# A Nanobody on Dihydroneopterin Aldolase, Read Edit by Edit

The target is dihydroneopterin aldolase from Hyphomicrobiales, an enzyme of folate biosynthesis; the sequence used may be one domain of it. The binder is a nanobody, a single antibody domain that makes contact mainly through its loops, CDR1, CDR2 and CDR3. Every structure and every outcome described here was computed, not measured.

Target sequence: MNVTRTVIVRNLSIPISIGVHEHEKHGPQRLLVSVEAEIEPAGRADDRLDTTLDYDLICDFIRAQARQPHVELQETVARRVLDFTLGLPGVVKVMVETRKPDVFDDCDYVGSRLSAKVTK

Starting binder sequence: QVQLVETGGGLVQAGGSLRLSCAASGNTFSIIRMGWYRQAPGKQRELVAAIIGEGFTFYADSVQGRFTISRDNAKNAVYLQMNSLTPEDTAVYFCNALALIDEEVNIRIPYWGQGTQVTVSS

Predicted structure:
């Protein structure tokens, strides 16, 4: 029986130029990015970085989105993160969720969620 | 099915340059990610550079500013311009592509080339 392993980045906050509305085009806003990356089953994992997915790489990719030109849709950011993460060796399934927490006073966030998997 | 073929590897002196090429051929779905990985002897395969979607590029810290990834969408080809090479860049370089086979089921297929050797002598 193989144990399923999932690497998680939860609510990494980046300041990003994003949104379709004119008031959103004049400065960055917070975007929270979460990733769950399921990796291929392995036997007993050692206490070593090279036996699992390096979440630092995923976080660095997410932070790189903050340095990009204005993006209209949350889905664009989520799709970039999704496809980057799915291309990492050993990754079999990814969920990416983005949240704009500062859009409305009366809800916690508005967000987008994408998921996909690889097959052979 | 997609086949990836790398060319352009070889032996070069430190400070030199190489340009790697990788062409995707065969019956293809939309290729949504292409990239380069490398593996030095005794080390894990590591990401060098990726190009995603309509042209977003990402580089490992160790190659930032020295390497440039680019893509020719008409040819389904990806390139890696490697400048200011050092012996630490010596590795087998692998081309990688991620194909979208059906957007409705959100399934991708990863493809890998067989690799090309890059050797940088001091």
């Amino acid at each position: 029986m193989n144990v399923t392993r999932t690497v998680i980045v939860r609510n990494l906050s980046i300041p990003i130029s994003i949104g379709v509305h004119e008031h959103e085009k004049h400065g960055p806003q917070r975007l929270l990015v979460s990733v769950e990356a399921e990796i291929e089953p392995a036997g007993r994992a050692d206490d070593r970085l090279d036996t699992t997915l390096d979440y630092d790489l995923i976080c660095d990719f997410i932070r790189a989105q903050a340095r990009q030109p204005h993006v209209e849709l949350q889905e664009t950011v989520a799709r970039r993160v999704l496809d980057f993460t799915l291309g990492l060796p050993g990754v079999v399934k990814v969920m990416v969720e983005t949240r704009k927490p500062d859009v409305f006073d009366d809800c916690d966030y508005v967000g987008s969620r994408l998921s996909a998997k690889v097959t052979k | 099915q997609v086949q990836l073929v790398e060319t352009g590897g070889g032996l070069v002196q430190a400070g030199g340059s190489l340009r790697l090429s990788c062409a995707a051929s065969g019956n293809t779905f939309s290729i949504i990610r292409m990239g380069w990985y490398r593996q030095a002897p005794g080390k894990q395969r590591e990401l060098v550079a990726a190009i995603i979607g309509e042209g977003f590029t990402f580089y490992a810290d160790s190659v930032q500013g020295r390497f440039t990834i680019s893509r020719d969408n008409a040819k389904n080809a990806v390139y890696l311009q490697m400048n200011s090479l050092t012996p630490e860049d010596t590795a087998v370089y692998f081309c990688n592509a991620l194909a979208l086979i059906d957007e409705e089921v959100n399934i991708r297929i990863p493809y890998w080339g067989q690799g090309t050797q890059v050797t940088v002598s001091s």

Residues are numbered sequentially along each chain. In the starting model, CDR2 lies against a target helix and its neighborhood: the binder's F56 and F58 cover the target's F61, with F58 also reaching L57, D60, A64 and F84. CDR1 places R33 near the target's D83 and G87, where its side chain hydrogen-bonds to the backbone of D83. CDR3 runs beside the target strand S115 to T119, pairing backbone to backbone at N106 and R108, while the side chain of R108 forms a salt bridge with D83. Framework residues Y37, L47 and W112 fill in around the target's L57, F84, G87 and P89.

Each mutant below is compared with the parent sequence, meaning the best design so far.

## R33K, N106S and P110D

This mutant changes R33 in CDR1 and N106 and P110 in CDR3. Its binding is predicted to trail that of the parent sequence by a wide margin. R33 had hydrogen-bonded to the backbone of the target's D83 and touched G87; K33 only meets F84. S106 keeps everything N106 had: a side-chain hydrogen bond to the backbone of S115, contact with A116 and backbone pairing with K117. P110 had rested on V118, which D110 merely grazes, along with L86 and G87. A charged aspartate is probably a poor match for these nonpolar neighbors, though R33K may share the blame. The parent sequence stays as it was.

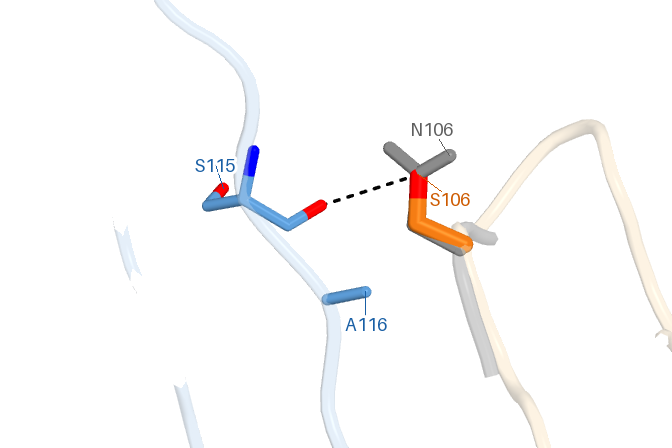
N106S beside the target's S115 and A116, with the old side chain in gray, the new one in orange and the target's residues in blue. Here and below, any dashes link polar atoms that lie close in one sampled model; the text counts only contacts that most of the models share.

## I32V and P110L

One edit falls in CDR1, the other in CDR3. The combined effect of I32V and P110L on binding is predicted to be favorable. V32 holds the same contact with the target's D83 that I32 had. At 110, leucine sits against G87, where proline had touched V118. Nearby, the binder's R33 gains a side-chain hydrogen bond to the backbone of F84 and contact with that residue, and A50 now meets F84 too. A larger nonpolar side chain at 110 plausibly suits this surface, but the edits were not separated. V32 and L110 are carried forward into the parent sequence.

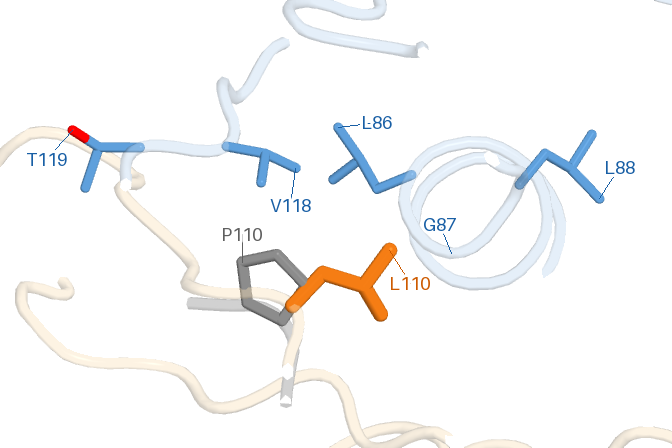
P110L near the target's L86, G87, L88, V118 and T119.

## F56M, L98V and L110N

Here F56 in CDR2 and L98 and L110 in CDR3 all change. What this mutant is predicted to do to binding, relative to the parent sequence, is reduce it. M56 retains the contacts F56 made with the target's F61, Q65 and Q68. L98 had leaned on D83 and L86; the smaller V98 just brushes L86 and G87, which may be part of the loss. N110 gives up contact with G87 for a side-chain hydrogen bond to the backbone of L86. The binder's N96 also loses its hydrogen bond to the backbone of G87. The parent sequence keeps F56, L98 and L110.

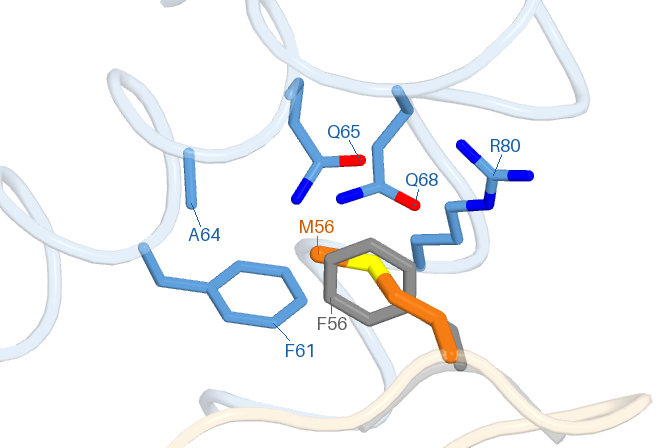
F56M near the target's F61, A64, Q65, Q68 and R80.

## S30E, I52L, E54D and D102P

These edits span CDR1 (S30), CDR2 (I52 and E54) and CDR3 (D102). The result is modelled as a tighter binder of the target than the parent sequence. Neither S30 nor D102 had a steady target contact, and their replacements have none either. L52 keeps the target's F61 and F84, as I52 did, and adds R80. D54 forms a salt bridge with R80, which E54 did not. That pairing of opposite charges is a likely contributor, though no edit was tested alone. There is a cost: N106 loses its side-chain contacts with S115 and A116. E30, L52, D54 and P102 are carried forward.

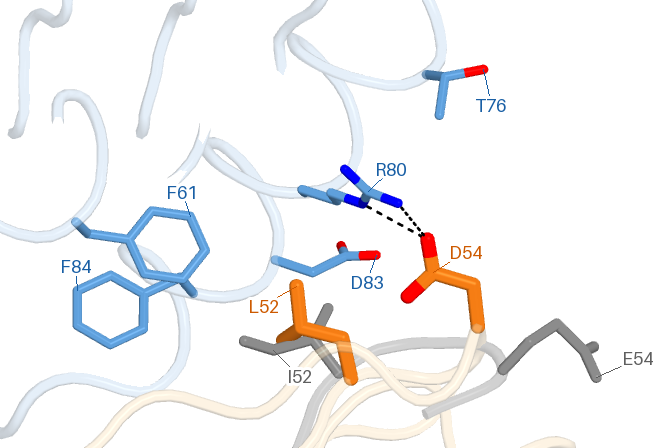
I52L and E54D near the target's F61, T76, R80, D83 and F84.

## R33T, L98F and R108D

This mutant edits R33 in CDR1 and L98 and R108 in CDR3. On a first look, the combination is predicted to hurt binding. R33 had hydrogen-bonded to the backbone of the target's D83 and F84; T33 only skims D83. F98 moves from D83 and L86 to L86, G87 and V118. R108 had held a salt bridge with D83 and backbone pairing with K117 and T119, and D108 has no steady contact. An aspartate cannot form that salt bridge with another acid, a probable factor in the loss. Hydrogen bonds from Y37 and N96 to the backbone of G87 disappear as well. All three edits are dropped.

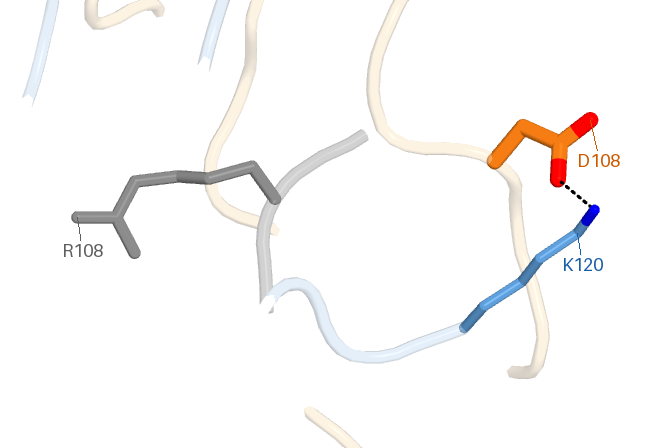
R108D near the target's K120, with the old binder laid onto the new pose.

## A50P, D54R and I101D

Two edits lie in CDR2, at A50 and D54, and one in CDR3, at I101. Against the parent sequence, this mutant is expected to lose on affinity. P50 still meets the target's F84. R54, however, has no steady contact where D54 had bridged to R80, and two positive charges would not be expected to attract. D101 loses the faint touch I101 had on T119. Around them, the binder's L52 leaves F84, F58 leaves L57 and L110 leaves G87, although L110 gains backbone pairing with T119. The parent sequence is unchanged.

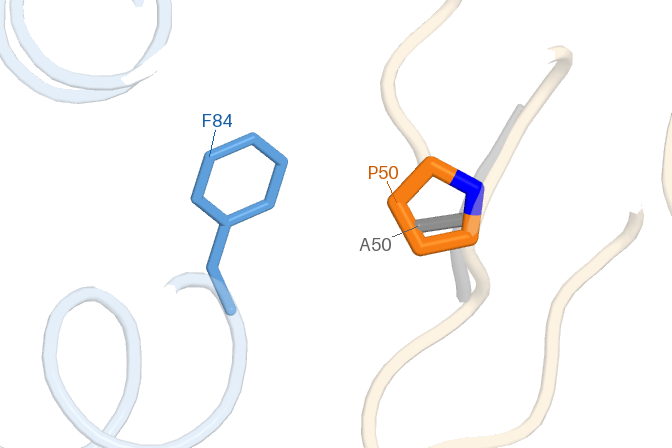
A50P beside the target's F84.

## R33S, D54T, F58L and R108Y

The edits cover CDR1 (R33), CDR2 (D54 and F58) and CDR3 (R108). Binding by this mutant is predicted to fall far short of the parent sequence's. S33 only grazes the target's D83, losing the hydrogen bonds of R33. T54 makes no steady contact. L58 keeps F61 and F84 but gives up L57, D60 and A64. Y108 hydrogen-bonds to R79, reaches L86 and A116 and preserves the backbone pairing with K117 and T119. Yet neither T54 nor Y108 carries a charge, so the salt bridges to R80 and D83 are both gone, a plausible source of much of the loss. None of the edits is kept.

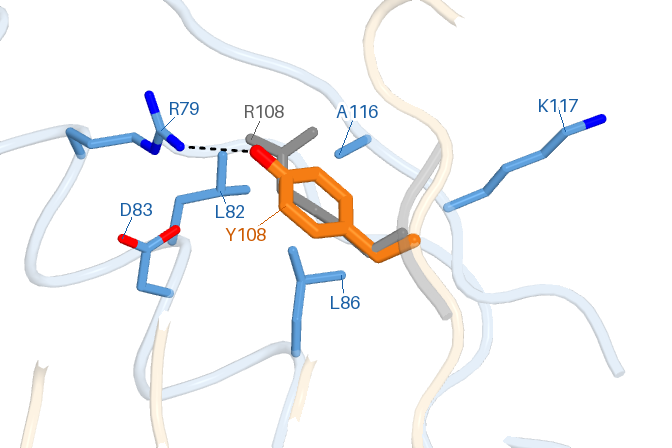
R108Y near the target's R79, L82, D83, L86, A116 and K117.

## A50Y and I101Y

This mutant places a tyrosine in CDR2, at 50, and another in CDR3, at 101. The effect on binding is predicted to be strongly detrimental. On paper the new side chains gain contacts: Y50 keeps the target's F84 and adds a hydrogen bond to the backbone of G87, while Y101 settles against T119, which I101 had only skimmed. But the binder's R33 loses contact with F84, and L52 loses both F61 and F84. Tyrosine is much larger than alanine, so Y50 may be crowding its neighbors. A50 and I101 remain in the parent sequence.

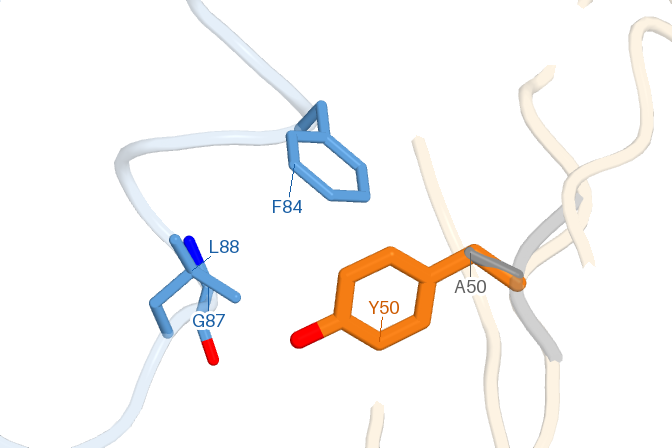
A50Y near the target's F84, G87 and L88.

## A50M, F58R and L110T

The edits sit at A50 and F58 in CDR2 and L110 in CDR3. What they are predicted to do to binding, relative to the parent sequence, is reduce it severely. M50 still meets the target's F84. F58 had covered L57, D60, F61, A64 and F84; R58 keeps only F61 and lies near the like-charged R67. Replacing a large aromatic with a charged side chain in this largely nonpolar patch is a likely problem. T110 trades G87 for V118 and pairs with T119 through its backbone. The binder's R33 also loses F84, and L47 loses L57. The parent sequence stands.

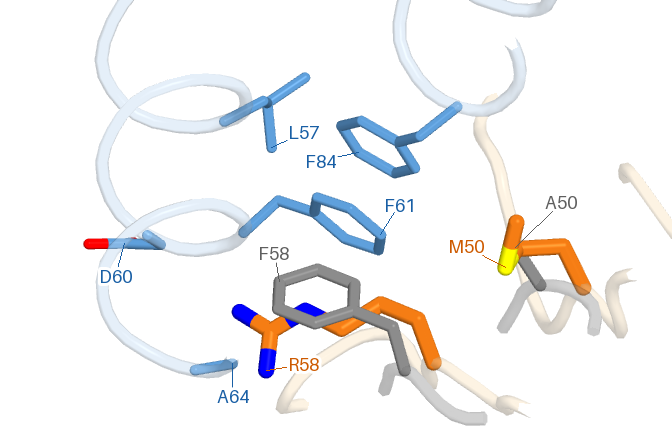
F58R and A50M near the target's L57, D60, F61, A64 and F84.

## F56L and I109D

One edit is in CDR2, the other in CDR3. The resulting binder is modelled as about as tight on the target as the parent sequence. L56 keeps the target's F61, Q68 and R80 but releases A64 and Q65, as might be expected of a smaller side chain. D109 gains a hydrogen bond to T119 and contact with K120, where I109 had only brushed T119. Elsewhere, the binder's L52 loses F84. Gains and losses may offset one another. With no predicted advantage, neither edit is carried forward.

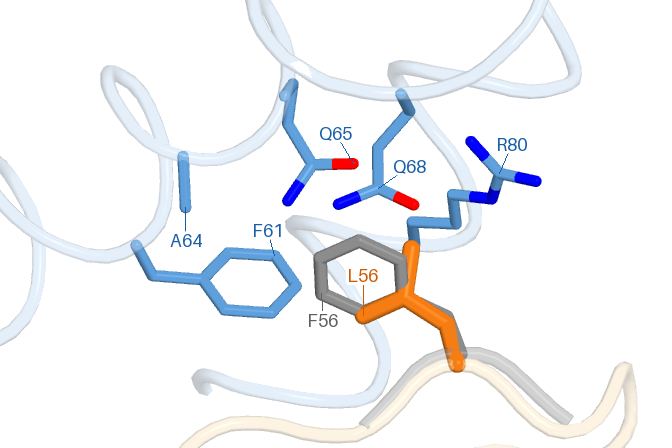
F56L near the target's F61, A64, Q65, Q68 and R80.

## F56L, F58V and L98I

F56L returns, joined by F58V in CDR2 and L98I in CDR3. On a first look, this mutant is predicted to bind less well than the parent sequence. L56 touches the target's F61 and Q68. V58 keeps F61 and F84 but loses L57, D60 and A64, and I98 exchanges D83 for G87 while keeping L86. The binder's A50 also loses F84. Valine is much smaller than phenylalanine, so F58V may leave this patch less well covered, but the mutant does not isolate it. The parent sequence is retained.

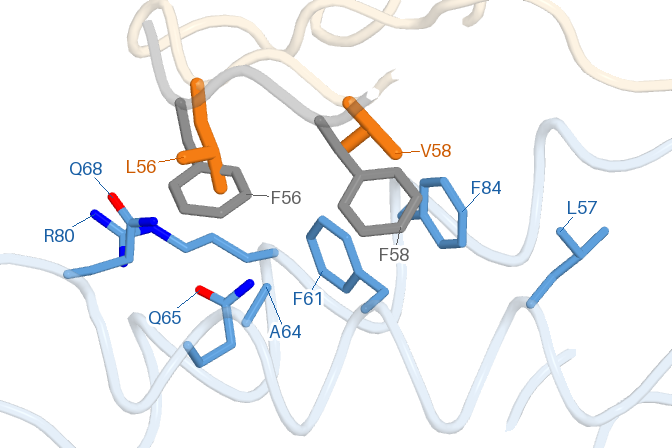
F56L and F58V near the target's L57, F61, A64, Q65, Q68, R80 and F84.

## R33M, F56L, L98I and I109D

This mutant joins R33M in CDR1 to F56L in CDR2 and L98I and I109D in CDR3. Against the parent sequence, it is predicted to tie on affinity. M33 keeps contact with the target's D83 and G87 but loses the hydrogen bonds to the backbone of D83 and F84. L56 holds F61, Q68 and R80, I98 touches L86 and G87, and D109 hydrogen-bonds to T119. The binder's R45 gains P89. Evidently the hydrogen bonds of R33 can be lost without a predicted penalty in this setting, perhaps because other changes compensate. The parent sequence does not change.

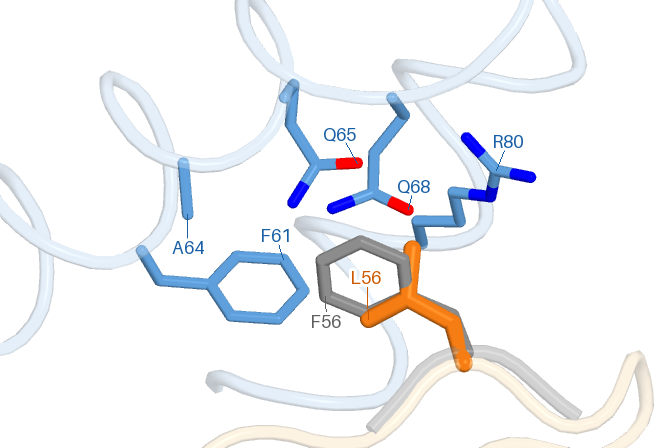
F56L near the target's F61, A64, Q65, Q68 and R80.

## D54N, F56Y, L100I and I101F

Two edits fall in CDR2, at D54 and F56, and two in CDR3, at L100 and I101. Binding by this mutant is predicted to trail that of the parent sequence. N54 only grazes the target's R80; without a charge it cannot replace the salt bridge of D54, a likely weakness. Y56 keeps F61 and Q68 and hydrogen-bonds to Q65, but loses A64 and R80. I100 and F101 lose the faint touches that L100 and I101 had on R79 and T119. The binder's L52 also parts from F61 and F84. All the edits are set aside.

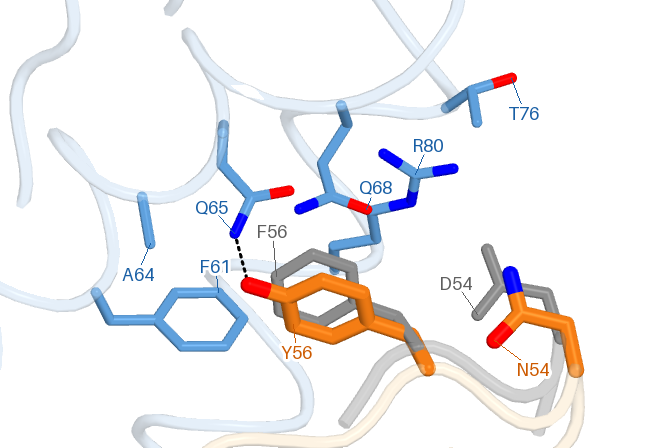
F56Y and D54N near the target's F61, A64, Q65, Q68, T76 and R80.

## D54Q, L98H and N106E

The edits are D54Q in CDR2 and L98H and N106E in CDR3. Their combined effect on binding is predicted to be strongly detrimental. Q54, like the other uncharged replacements, loses the salt bridge to the target's R80, which probably matters. H98 keeps L86 but not D83. E106 preserves the backbone pairing with K117 and adds contact with S115. Meanwhile V32 leaves D83, and R33 loses its contact with F84 and its hydrogen bond to that residue's backbone. The parent sequence keeps D54, L98 and N106.

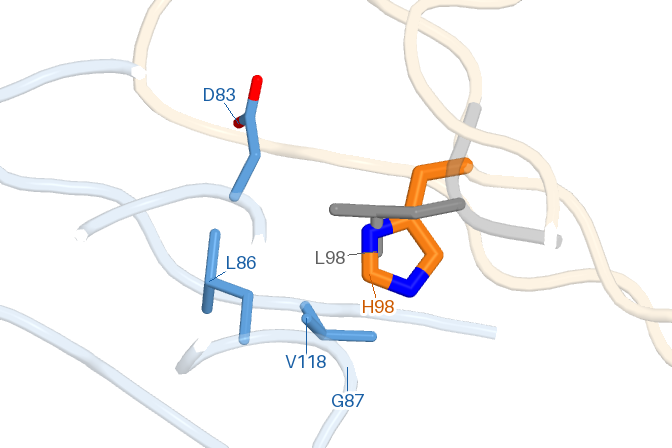
L98H near the target's D83, L86, G87 and V118.

## V32F, F56H, I101Q and N106D

This mutant edits V32 in CDR1, F56 in CDR2 and I101 and N106 in CDR3. It is modelled as a far looser binder of the target than the parent sequence. The contacts do not readily explain so large a drop. F32 keeps the target's D83 and adds R79. H56 holds F61 and Q68 and hydrogen-bonds to Q65 and Q68, though it loses A64 and R80. Q101 still just skims T119, and D106 keeps its backbone pairing with K117. The binder's I107 does lose T119. None of the edits is adopted.

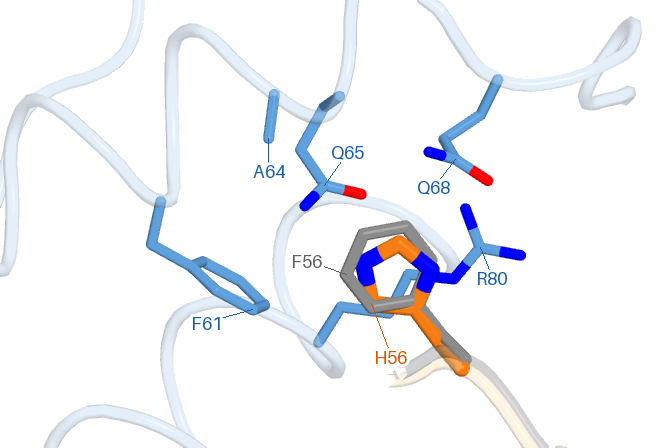
F56H near the target's F61, A64, Q65, Q68 and R80.

## R33A, F56L and L110I

Here R33 in CDR1, F56 in CDR2 and L110 in CDR3 change together. What this mutant is predicted to do to binding, relative to the parent sequence, is improve it. A33 merely grazes the target's D83, so the hydrogen bonds and broader contacts of R33 are gone. L56 keeps F61, Q68 and R80. I110 retains G87, adds V118 and pairs with T119 through its backbone. The binder's R45 also reaches P89. A nonpolar isoleucine suits V118, which may help outweigh what is lost at 33. A33, L56 and I110 are carried forward.

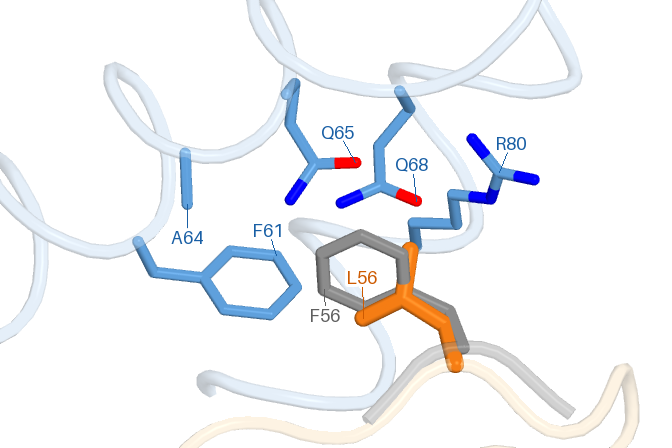
F56L near the target's F61, A64, Q65, Q68 and R80.

## L98K and N106T

Both edits are in CDR3. On a first look, they are predicted to hurt binding badly. L98 had rested on the target's D83 and L86; K98 stays by D83 and touches G87, but leaves L86. A charged lysine is probably a poor replacement beside that nonpolar residue, even with an acid nearby. T106 keeps the backbone pairing with K117. Other contacts slip: the binder's V32 leaves D83, Y37 leaves L88 and I110 leaves G87. The parent sequence keeps L98 and N106.

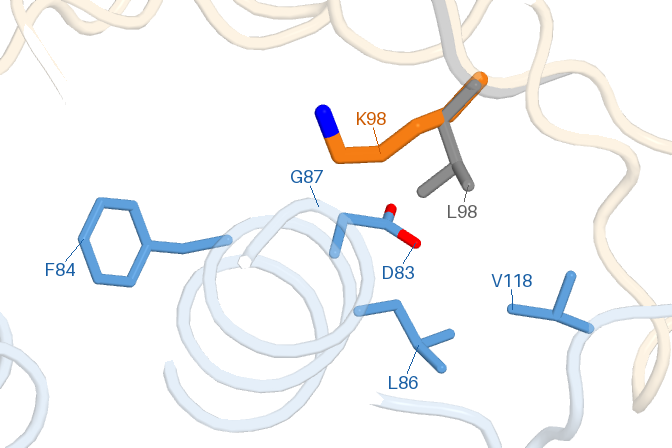
L98K near the target's D83, F84, L86, G87 and V118.

## L56P, F58M and L100M

This mutant edits L56 and F58 in CDR2 and L100 in CDR3. Against the parent sequence, it is predicted to come out about even on affinity. P56 keeps the target's Q68 and R80 but loses F61. M58 holds D60, F61 and F84 while giving up L57 and A64. M100, like L100, has no steady contact. The binder's L52 gains D83 and R108 gains L86, which may offset the losses. Methionine is still sizeable and nonpolar, so it may partly stand in for phenylalanine. The parent sequence remains in place.

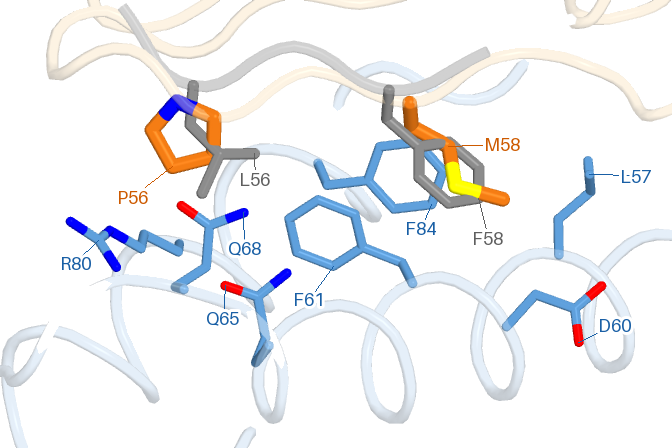
F58M and L56P near the target's L57, D60, F61, Q65, Q68, R80 and F84.

## The best design

The best design is the mutant that brought in R33A, F56L and L110I on top of the earlier accepted edits. It differs from the start by S30E, I32V, R33A, I52L, E54D, F56L, D102P and P110I, and is predicted to bind far better.

Final binder sequence: QVQLVETGGGLVQAGGSLRLSCAASGNTFEIVAMGWYRQAPGKQRELVAAILGDGLTFYADSVQGRFTISRDNAKNAVYLQMNSLTPEDTAVYFCNALALIPEEVNIRIIYWGQGTQVTVSS

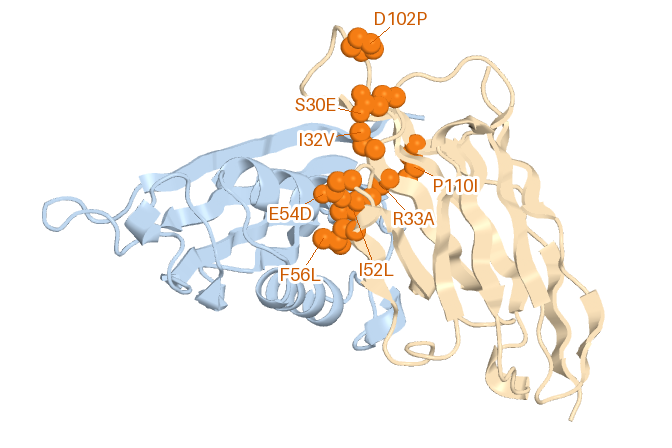
The whole final complex, with the target in pale blue, the binder in pale orange and the side chains that differ from the start shown as orange spheres.

## What this target wants from a binder

The predictions favor a nonpolar CDR2 over the target's F61 and F84. At 58, a large nonpolar side chain looks best: phenylalanine is kept throughout, methionine appears in a neutral mutant, and arginine, leucine and valine appear only in losing ones. Position 56 is more forgiving, with leucine in neutral, better and worse combinations. Position 50 favors small alanine; proline, methionine and tyrosine all came with losses.

Aspartate at 54 is favored opposite the target's R80. Every replacement tried there lost the salt bridge and sat in a losing mutant, though always with other edits. Arginine at 108, facing D83, has similar support from fewer trials.

In CDR3, leucine is favored at 98; isoleucine gave mixed results, and histidine and lysine came with large losses. Position 110 favors leucine or isoleucine, while aspartate, asparagine and threonine all accompanied losses. At 33, arginine's hydrogen bonds seem dispensable, since alanine and methionine were accepted in some combinations. The edits tried at 106 all arrived in poor mutants, yet kept the backbone pairing with K117, so their part in those losses remains unclear.

What to avoid, then, is charge or polarity at 58, 98 and 110, bulk at 50, and loss of the acid at 54. Because edits were always combined, these are leanings to test one at a time.